Variants of an antibody Fv against the flagellar chaperone FliS

The target is the flagellar secretion chaperone FliS from Paenibacillus: MAPTPNYQQQYLKAKVETASPGDLTLLLYEELHRKLNMARVLYEKGQFPEMMDRLHGARSILYEFIATLNFEYEISHQLRQLYDYYIRRIGDFAVNKDISILDEVIEFAREYTDTWRQALAQVKSAKGKS

The starting Fv, with heavy (HC) and light (LC) chains each numbered sequentially, is: VH: QVQLVQSGAEVKKPGASVKVSCKASGYTFIRHPINWMRQAPGQGLEWMGWILPVNGSTTYADKFQGRVTFTLDTSISTAYMELSRLRSDDTAVYYCARLAFFNLIGKSYWGQGTLVTVSS VL: DVVMTQSPLSLPVTLGQPASISCRSSQSLVIFFVLIMLHWYLQKPGQSPQLLIYLASNRASGVPDRFSGSGSGTDFTLKISRVEAEDVGVYYCMQTFSSPHTFGQGTKLEIK

The predicted pose of the binder on its target:
Amino acid sequence: MAPTPNYQQQYLKAKVETASPGDLTLLLYEELHRKLNMARVLYEKGQFPEMMDRLHGARSILYEFIATLNFEYEISHQLRQLYDYYIRRIGDFAVNKDISILDEVIEFAREYTDTWRQALAQVKSAKGKS
Amino acid sequence: QVQLVQSGAEVKKPGASVKVSCKASGYTFIRHPINWMRQAPGQGLEWMGWILPVNGSTTYADKFQGRVTFTLDTSISTAYMELSRLRSDDTAVYYCARLAFFNLIGKSYWGQGTLVTVSS
Amino acid sequence: DVVMTQSPLSLPVTLGQPASISCRSSQSLVIFFVLIMLHWYLQKPGQSPQLLIYLASNRASGVPDRFSGSGSGTDFTLKISRVEAEDVGVYYCMQTFSSPHTFGQGTKLEIK
């Protein structure tokens, strides 16, 4: 099977190799949000195999988040529960095609990308003077 | 527009139980934990635990483990805290709040507090 | 448990003068390598606590710029550059690094 061109993987690899740990987390949240939005577009066009590929990619990112949690942090216990929940919701949408479920997951991804982006922006602003 | 509204003050005898409600509005209830705190008269704040509405998972501070129970009714966006086997030193104002999980964006929302008085 | 120690516990201040409140944690409060899970709350008389400073140094929405937070390691400071009458109340530091979440003892700020 010939390799599929994957400019997103090449971009992520380059960013991963040069990014701080916080920047890596944000990149993955942005990618999660992007894959879910692409799944919504593919749903509207009736391109279900391509939609499923995006949903599998989104679930893989959530599994990676779970695998990298540090449970010394209280927030990680809460995040684990949310990631488990949304992995299941992606599966529910894949089976029943209820678009309200996908829109729920997209909203989660948007909110958490925005939250993480704001937190990193505050940290960088505080450290920029040093 | 985020709002947490708690049930009214209660007077209880030692050994009884109390159940305080916290009705949430103005945000997506299932995605944000509800924290419970209390404050005895003239004392500082004390964290009791949280509940996460997506699946009802809870964490209780060790001090309250075995006496406190957090529950939910997601159909009306309401959280409950029940404290059993009340003692006089449980007299406090009890707060629900949406805090720590989203302190990352500089917003924290607290209920108005519920005074629970335990006296014979 | 992470112990949060505030000083002073009572802080009488003349209007217009600066005030400073110290908070010390029994361990580091950093998560994700960069986020300091230390927050400051003000509880005005008869009210619920309100967030002033989050992540050690960021002012919450609507908080005047006379409030500032700083800190490194385990030592944190809340400063008020010019105390106003509306600043009266009890100030708490709070950590959300680990369970249980814990508060300092509180610092009661009063106008002399």

All structures and binding outcomes here come from computed models of the interface, not from measurement.

The first candidate combines HC I105W with LC I31L. HC I105 rests against T115 and Q118 of the target, and LC I31 against Y73 (target residues carry no chain prefix). Predicted affinity after these edits is greatly reduced, and the starting design remains the current lead. The Fv cannot be placed reliably on the target, so neither edit can be singled out.

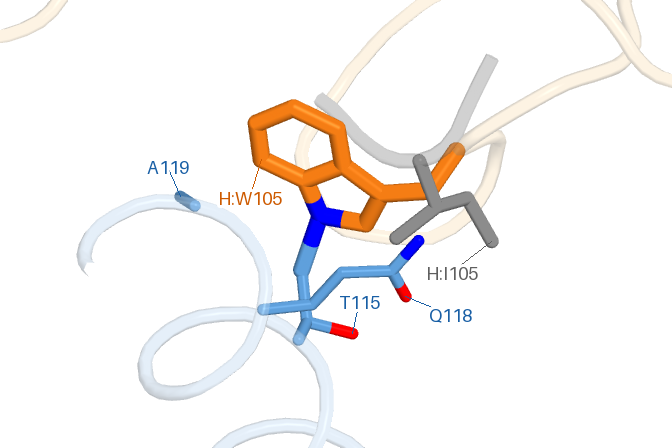
HC I105W is shown near T115, Q118 and A119, with the old side chain gray, the new one orange and target residues blue. These views use one predicted model apiece and draw its polar contacts as dashes; the description keeps to bonds found in a majority of the models.

LC F32H changes a phenylalanine that touches Y73, I75 and W116. With this edit, affinity is expected to decrease, and the phenylalanine stays. No dependable model of the complex emerges, but the smaller, more polar histidine is probably a poor partner for this hydrophobic cluster.

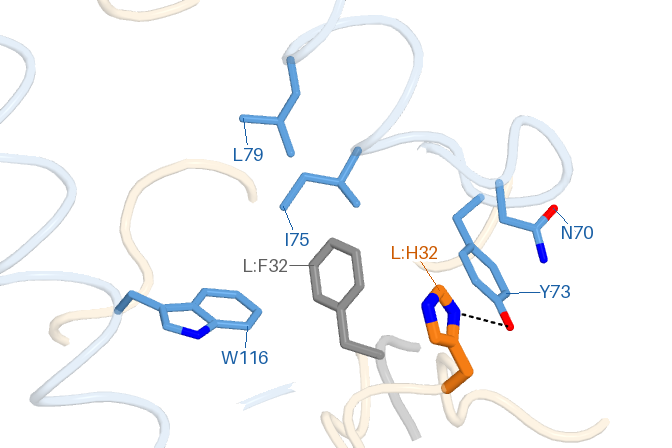
LC F32H is shown with target Y73, I75 and W116.

The next candidate pairs HC R31L with LC S99T. The arginine forms salt bridges with E107 and E111, hydrogen-bonds to Y86 and lies against F108, while the serine touches E74. Swapping in both is predicted to leave a weaker binder, so neither is kept. The binding geometry is uncertain. Leucine cannot pair with glutamates, although the threonine could also account for the loss.

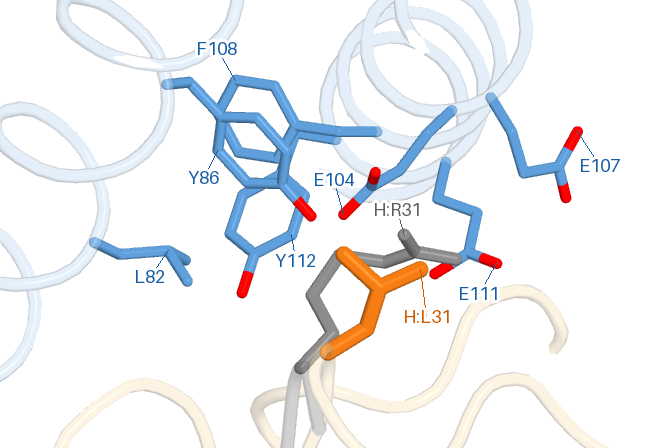
HC R31L is shown with target Y86, E107, F108 and E111.

LC F33Y adds a hydroxyl to a ring that sits against P21. Applied to the current lead, it is computed to be about neutral for binding and is not adopted. Tyrosine keeps the proline contact, which suggests that the ring does the work and the hydroxyl adds little.

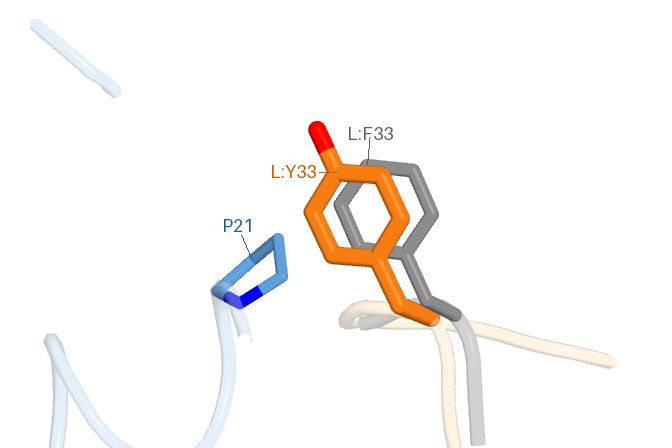
LC F33Y is shown with target P21.

LC H101Y replaces a histidine in the third light-chain binding loop, next to E74. The edit boosts predicted affinity, and this candidate becomes the current lead. Tyrosine still lies against E74 and now hydrogen-bonds to Q78. Elsewhere, HC T59 gains a hydrogen bond to E74 and HC F101 leaves Y112. The longer side chain plausibly helps by bringing a hydroxyl within reach of the glutamine amide.

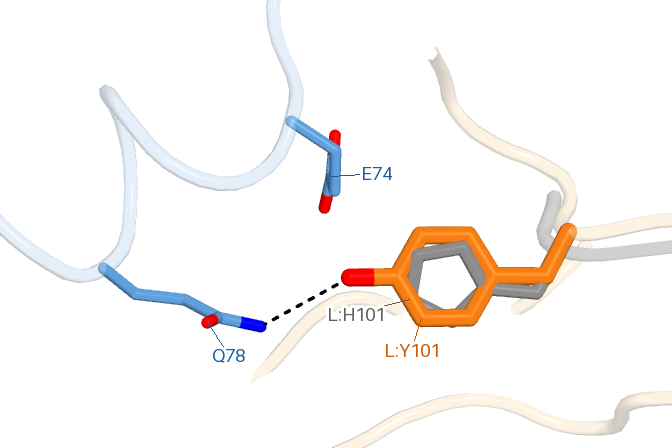
LC H101Y is shown with target E74 and Q78.

HC F102W enlarges a residue in the third heavy-chain loop that contacts I75, Q78, L79, L82 and Y112. The prediction classes it as roughly affinity-neutral, and the current lead stands. Tryptophan retains only Y112, and the contacts do not explain why giving up the others costs so little.

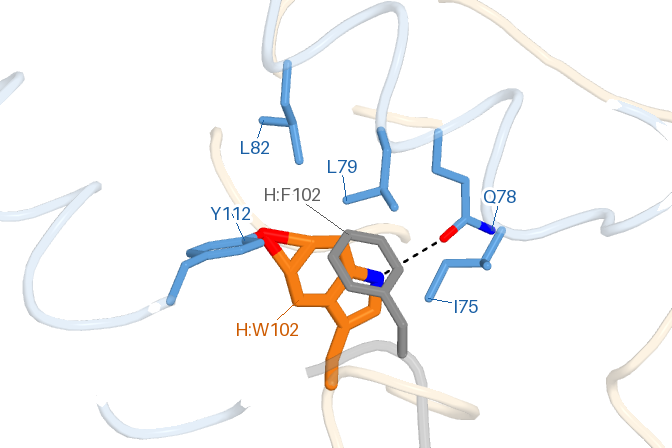
HC F102W is shown with target I75, Q78, L79, L82 and Y112.

HC I105N comes with the framework edit LC Y54L. The isoleucine touches T115 and Q118, and the tyrosine hydrogen-bonds to Q122. Modelled affinity after the pair is essentially unchanged, and neither is carried forward. Both new residues lack stable contact with the target, while HC T59 settles against E74. The two original side chains appear dispensable in this setting.

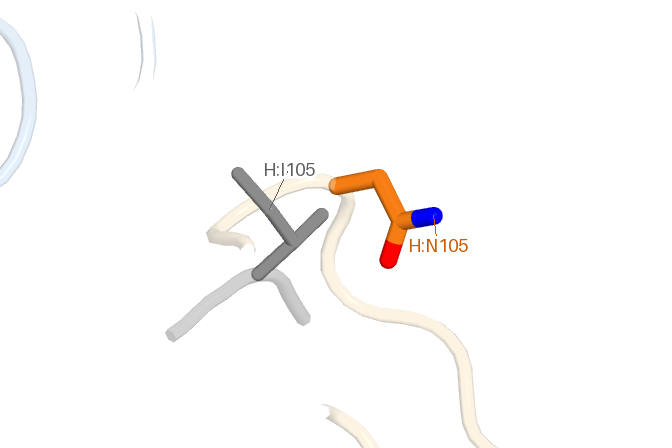
HC I105N is shown with the old binder overlaid on the new pose and no target residue near enough to draw.

Another candidate joins HC R31K to HC F102Y. In the current lead, the arginine touches Y86 and F108, pairs with E111 and has a backbone hydrogen bond with Y112, while the phenylalanine lies among I75, Q78, L79, L82 and Y112. With these edits, affinity is predicted to fall, and both are dropped. Lysine keeps only the salt bridge, and tyrosine merely grazes E111. HC I30 also loses Y85, though HC S57 gains a hydrogen bond to Q81 and HC F101 regains Y112. Charge alone may not replace arginine's broad contact, but the two effects cannot be separated.

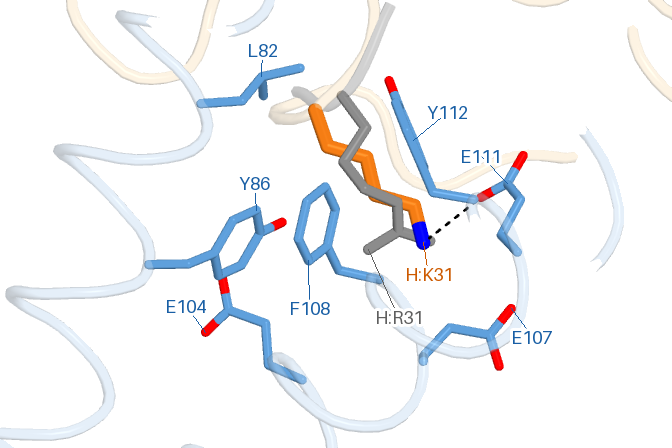
HC R31K is shown with target Y86, F108, E111 and Y112.

HC P33S replaces a proline that leans on Q78. Swapping in serine is expected to leave an about equally good binder, so proline is retained. Serine hydrogen-bonds to Q78 while LC S99 loses its contact with E74, and the gain and loss may offset each other.

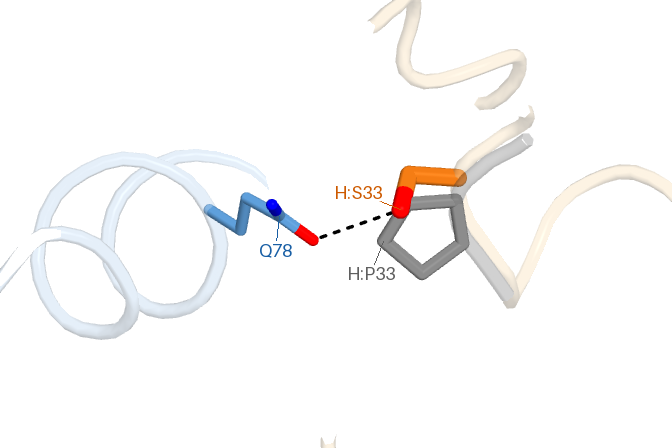
HC P33S is shown with target Q78.

HC I30M and LC Y101R are applied together. The isoleucine touches Y85, and the tyrosine contacts E74 and hydrogen-bonds to Q78. In the model, the pair strongly disfavors binding and is discarded. No trustworthy bound arrangement is found. Arginine might seem suited to E74, but it lacks the tyrosine's ring and hydroxyl, and the flexible methionine may share the blame.

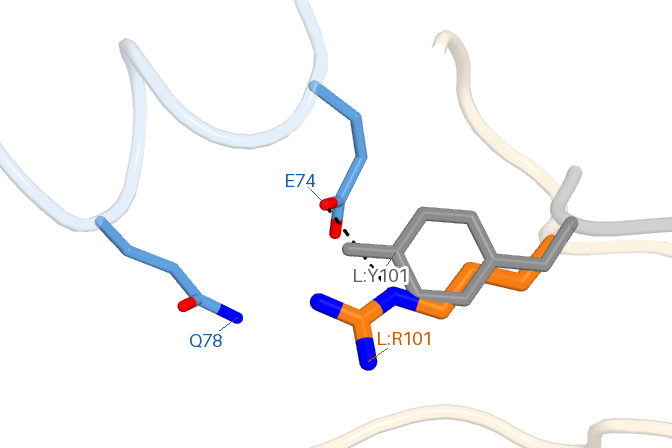
LC Y101R is shown with target E74 and Q78.

LC I31L now appears alone, changing the isoleucine beside Y73. It severely compromises predicted affinity and is rejected. Again the complex cannot be modelled with confidence. Because leucine differs only in its branching, the fit against this target loop seems to depend on shape. This edit could by itself explain the first candidate's result, leaving the effect of HC I105W unknown.

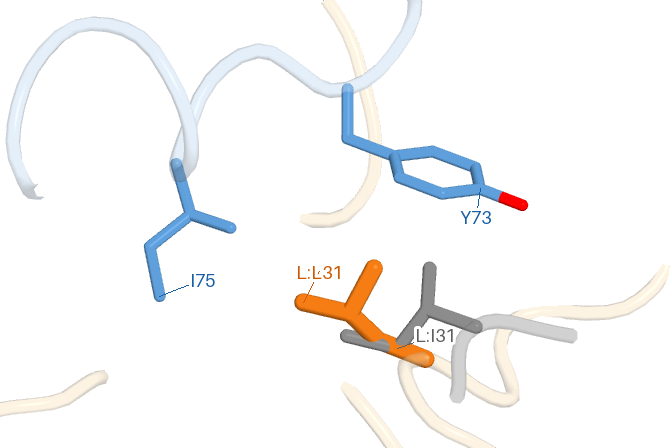
LC I31L is shown with target Y73 and I75.

HC F102L with LC L35F removes a ring from one chain and adds one to the other. HC F102 contacts I75, Q78, L79, L82 and Y112, and LC L35 contacts W116 and A119. The prediction marks the pair as strongly affinity-enhancing, making this the current lead. HC L102 keeps I75 and Q78, while LC F35 spreads across W116, A119, L120 and V123. Fuller coverage of that hydrophobic helix face is a plausible reason, as is an easier fit for the smaller leucine, but neither edit is tested alone.

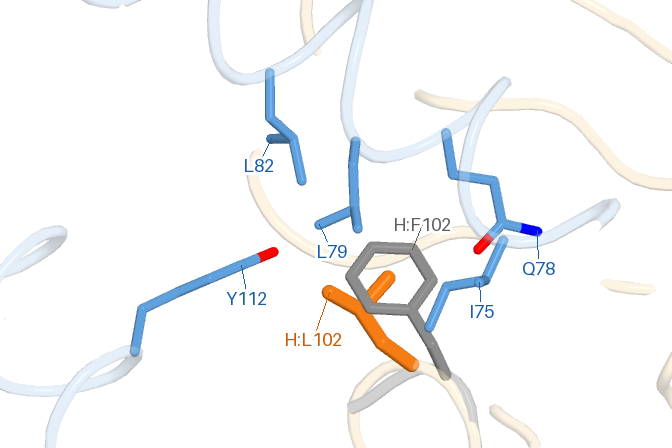
HC F102L is shown with target I75, Q78, L79, L82 and Y112.

LC S99T, on its own, adds a methyl group to the serine next to E74. Computed affinity after the edit is sharply reduced, so serine stays. Threonine still touches E74 and even hydrogen-bonds to it. Other contacts shift both ways: HC W50 loses H77 and HC L52 loses L82, while HC L104 gains A119 and LC F97 gains E72. The branched side chain may nudge the whole interface, though the contacts do not account for so large a loss.

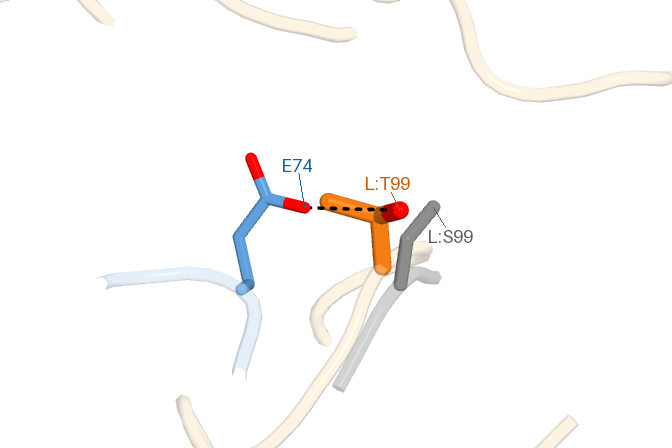
LC S99T is shown with target E74.

HC R31H is combined with HC I105N. The arginine engages Y86, F108 and E111, and the isoleucine meets T115 and Q118. With both edits, affinity is expected to drop steeply, and the current lead holds. Histidine hydrogen-bonds to Y86 and E111 and keeps F108, but forms no salt bridge. Asparagine only brushes T115, and LC S99 loses E74. Since HC I105N is tolerated in an earlier candidate, suspicion falls on the loss of arginine, although the backgrounds differ.

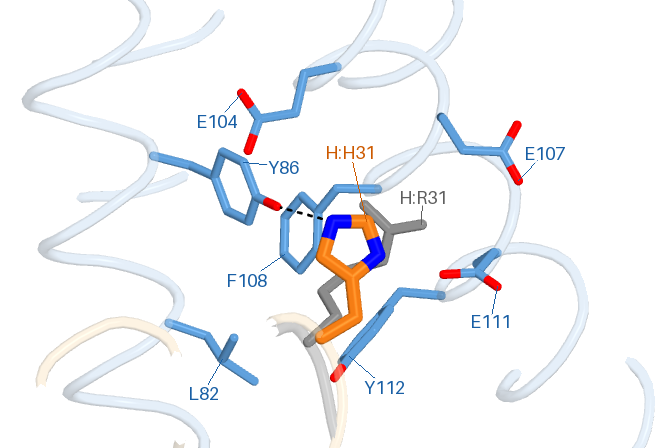
HC R31H is shown with target Y86, F108, E111 and Y112.

HC S57Y and HC I105V alter a serine against Q81 and the isoleucine against T115 and Q118. Swapping them in gives a binder of much the same predicted strength, and neither is adopted. Tyrosine stays on Q81, valine scarcely reaches its neighbors, and HC L52 and HC V54 lose Q78 and L82, respectively. Both edited positions seem to allow some change in size.

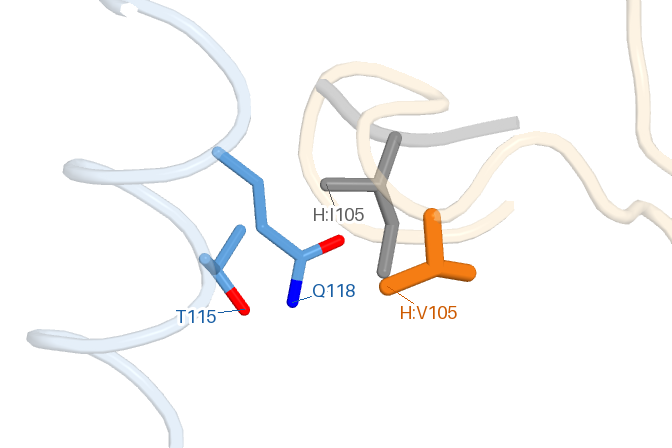
HC I105V is shown with target T115 and Q118.

HC V54L accompanies LC F97V. HC V54 touches L82 and Y85, while LC F97 rests on Y73 and shares a main-chain hydrogen bond with E74. Applied to the current lead, the pair is predicted to disfavor binding and is set aside. Leucine keeps both contacts and the main-chain bond survives, but LC V97 no longer reaches Y73, and HC L52 loses Q78 and L82. Either the missing ring or crowding by the leucine could be responsible.

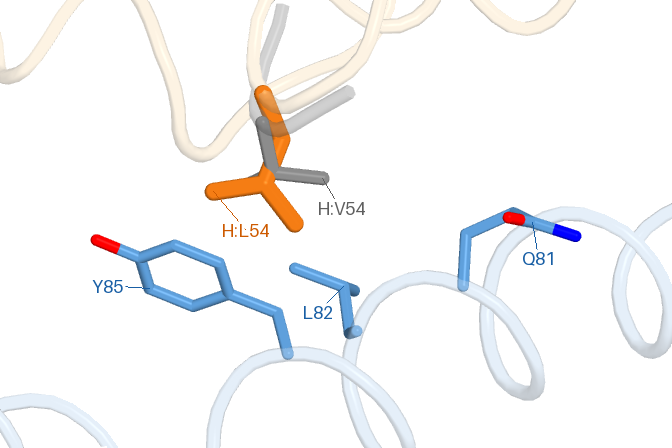
HC V54L is shown with target Q81, L82 and Y85.

HC L52F is paired with LC V34G. The leucine lies across Q78, Q81 and L82, whereas the valine only skims L120 and V123. Together the edits boost modelled affinity, and this candidate becomes the current lead. Phenylalanine keeps the leucine's partners, and HC V54 gains Q81. Glycine makes no lasting contact, but its neighbor LC F33 now reaches G22 and T25. The ring may cover the helix better, or glycine may let its loop settle closer, so the credit belongs to the pair.

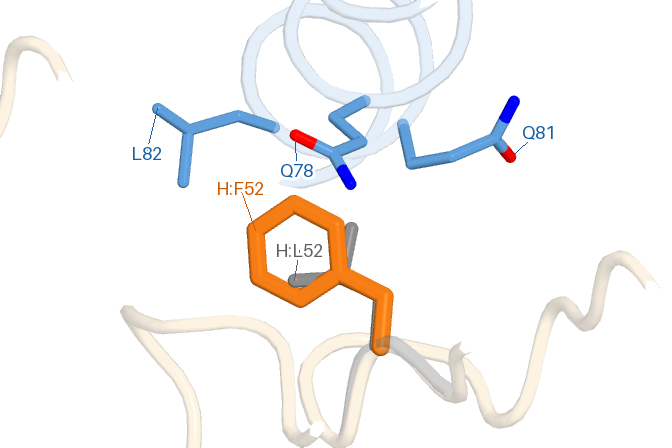
HC L52F is shown with target Q78, Q81 and L82.

The best design overall carries HC L52F, HC F102L, LC V34G, LC L35F and LC H101Y. It is predicted to bind far better than the start, with a confidently modelled interface, and its sequence is: VH: QVQLVQSGAEVKKPGASVKVSCKASGYTFIRHPINWMRQAPGQGLEWMGWIFPVNGSTTYADKFQGRVTFTLDTSISTAYMELSRLRSDDTAVYYCARLAFLNLIGKSYWGQGTLVTVSS VL: DVVMTQSPLSLPVTLGQPASISCRSSQSLVIFFGFIMLHWYLQKPGQSPQLLIYLASNRASGVPDRFSGSGSGTDFTLKISRVEAEDVGVYYCMQTFSSPYTFGQGTKLEIK

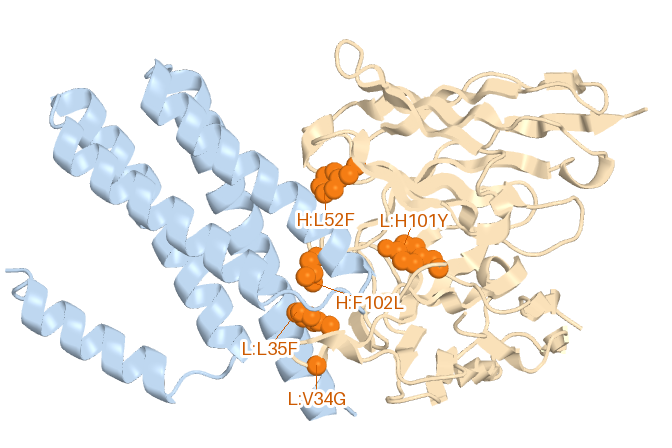
The final complex is shown with the target pale blue, the binder pale orange and side chains that differ from the start as orange spheres.

The predictions favor a binder that covers the target's hydrophobic surface with closely fitted side chains: isoleucine at LC 31 and phenylalanines at LC 32 and LC 97 around Y73, an aromatic ring at LC 33 by P21, and phenylalanine at LC 35 along the helix from W116 to V123. That last residue is favored together with leucine at HC 102, just as phenylalanine at HC 52 is favored together with glycine at LC 34. For polar recognition, they favor tyrosine at LC 101 reaching Q78, with HC W50 and HC T59 bonding to E74, and arginine at HC 31 between Y86 and E111, although that arginine is never edited alone.

HC 33, HC 57 and HC 105 appear more forgiving. The changes to avoid are a polar ring at LC 32, probably any loss of HC R31 or LC Y101, and altered branching at LC 31 or LC 99, where seemingly conservative edits beside Y73 and E74 carry large predicted penalties.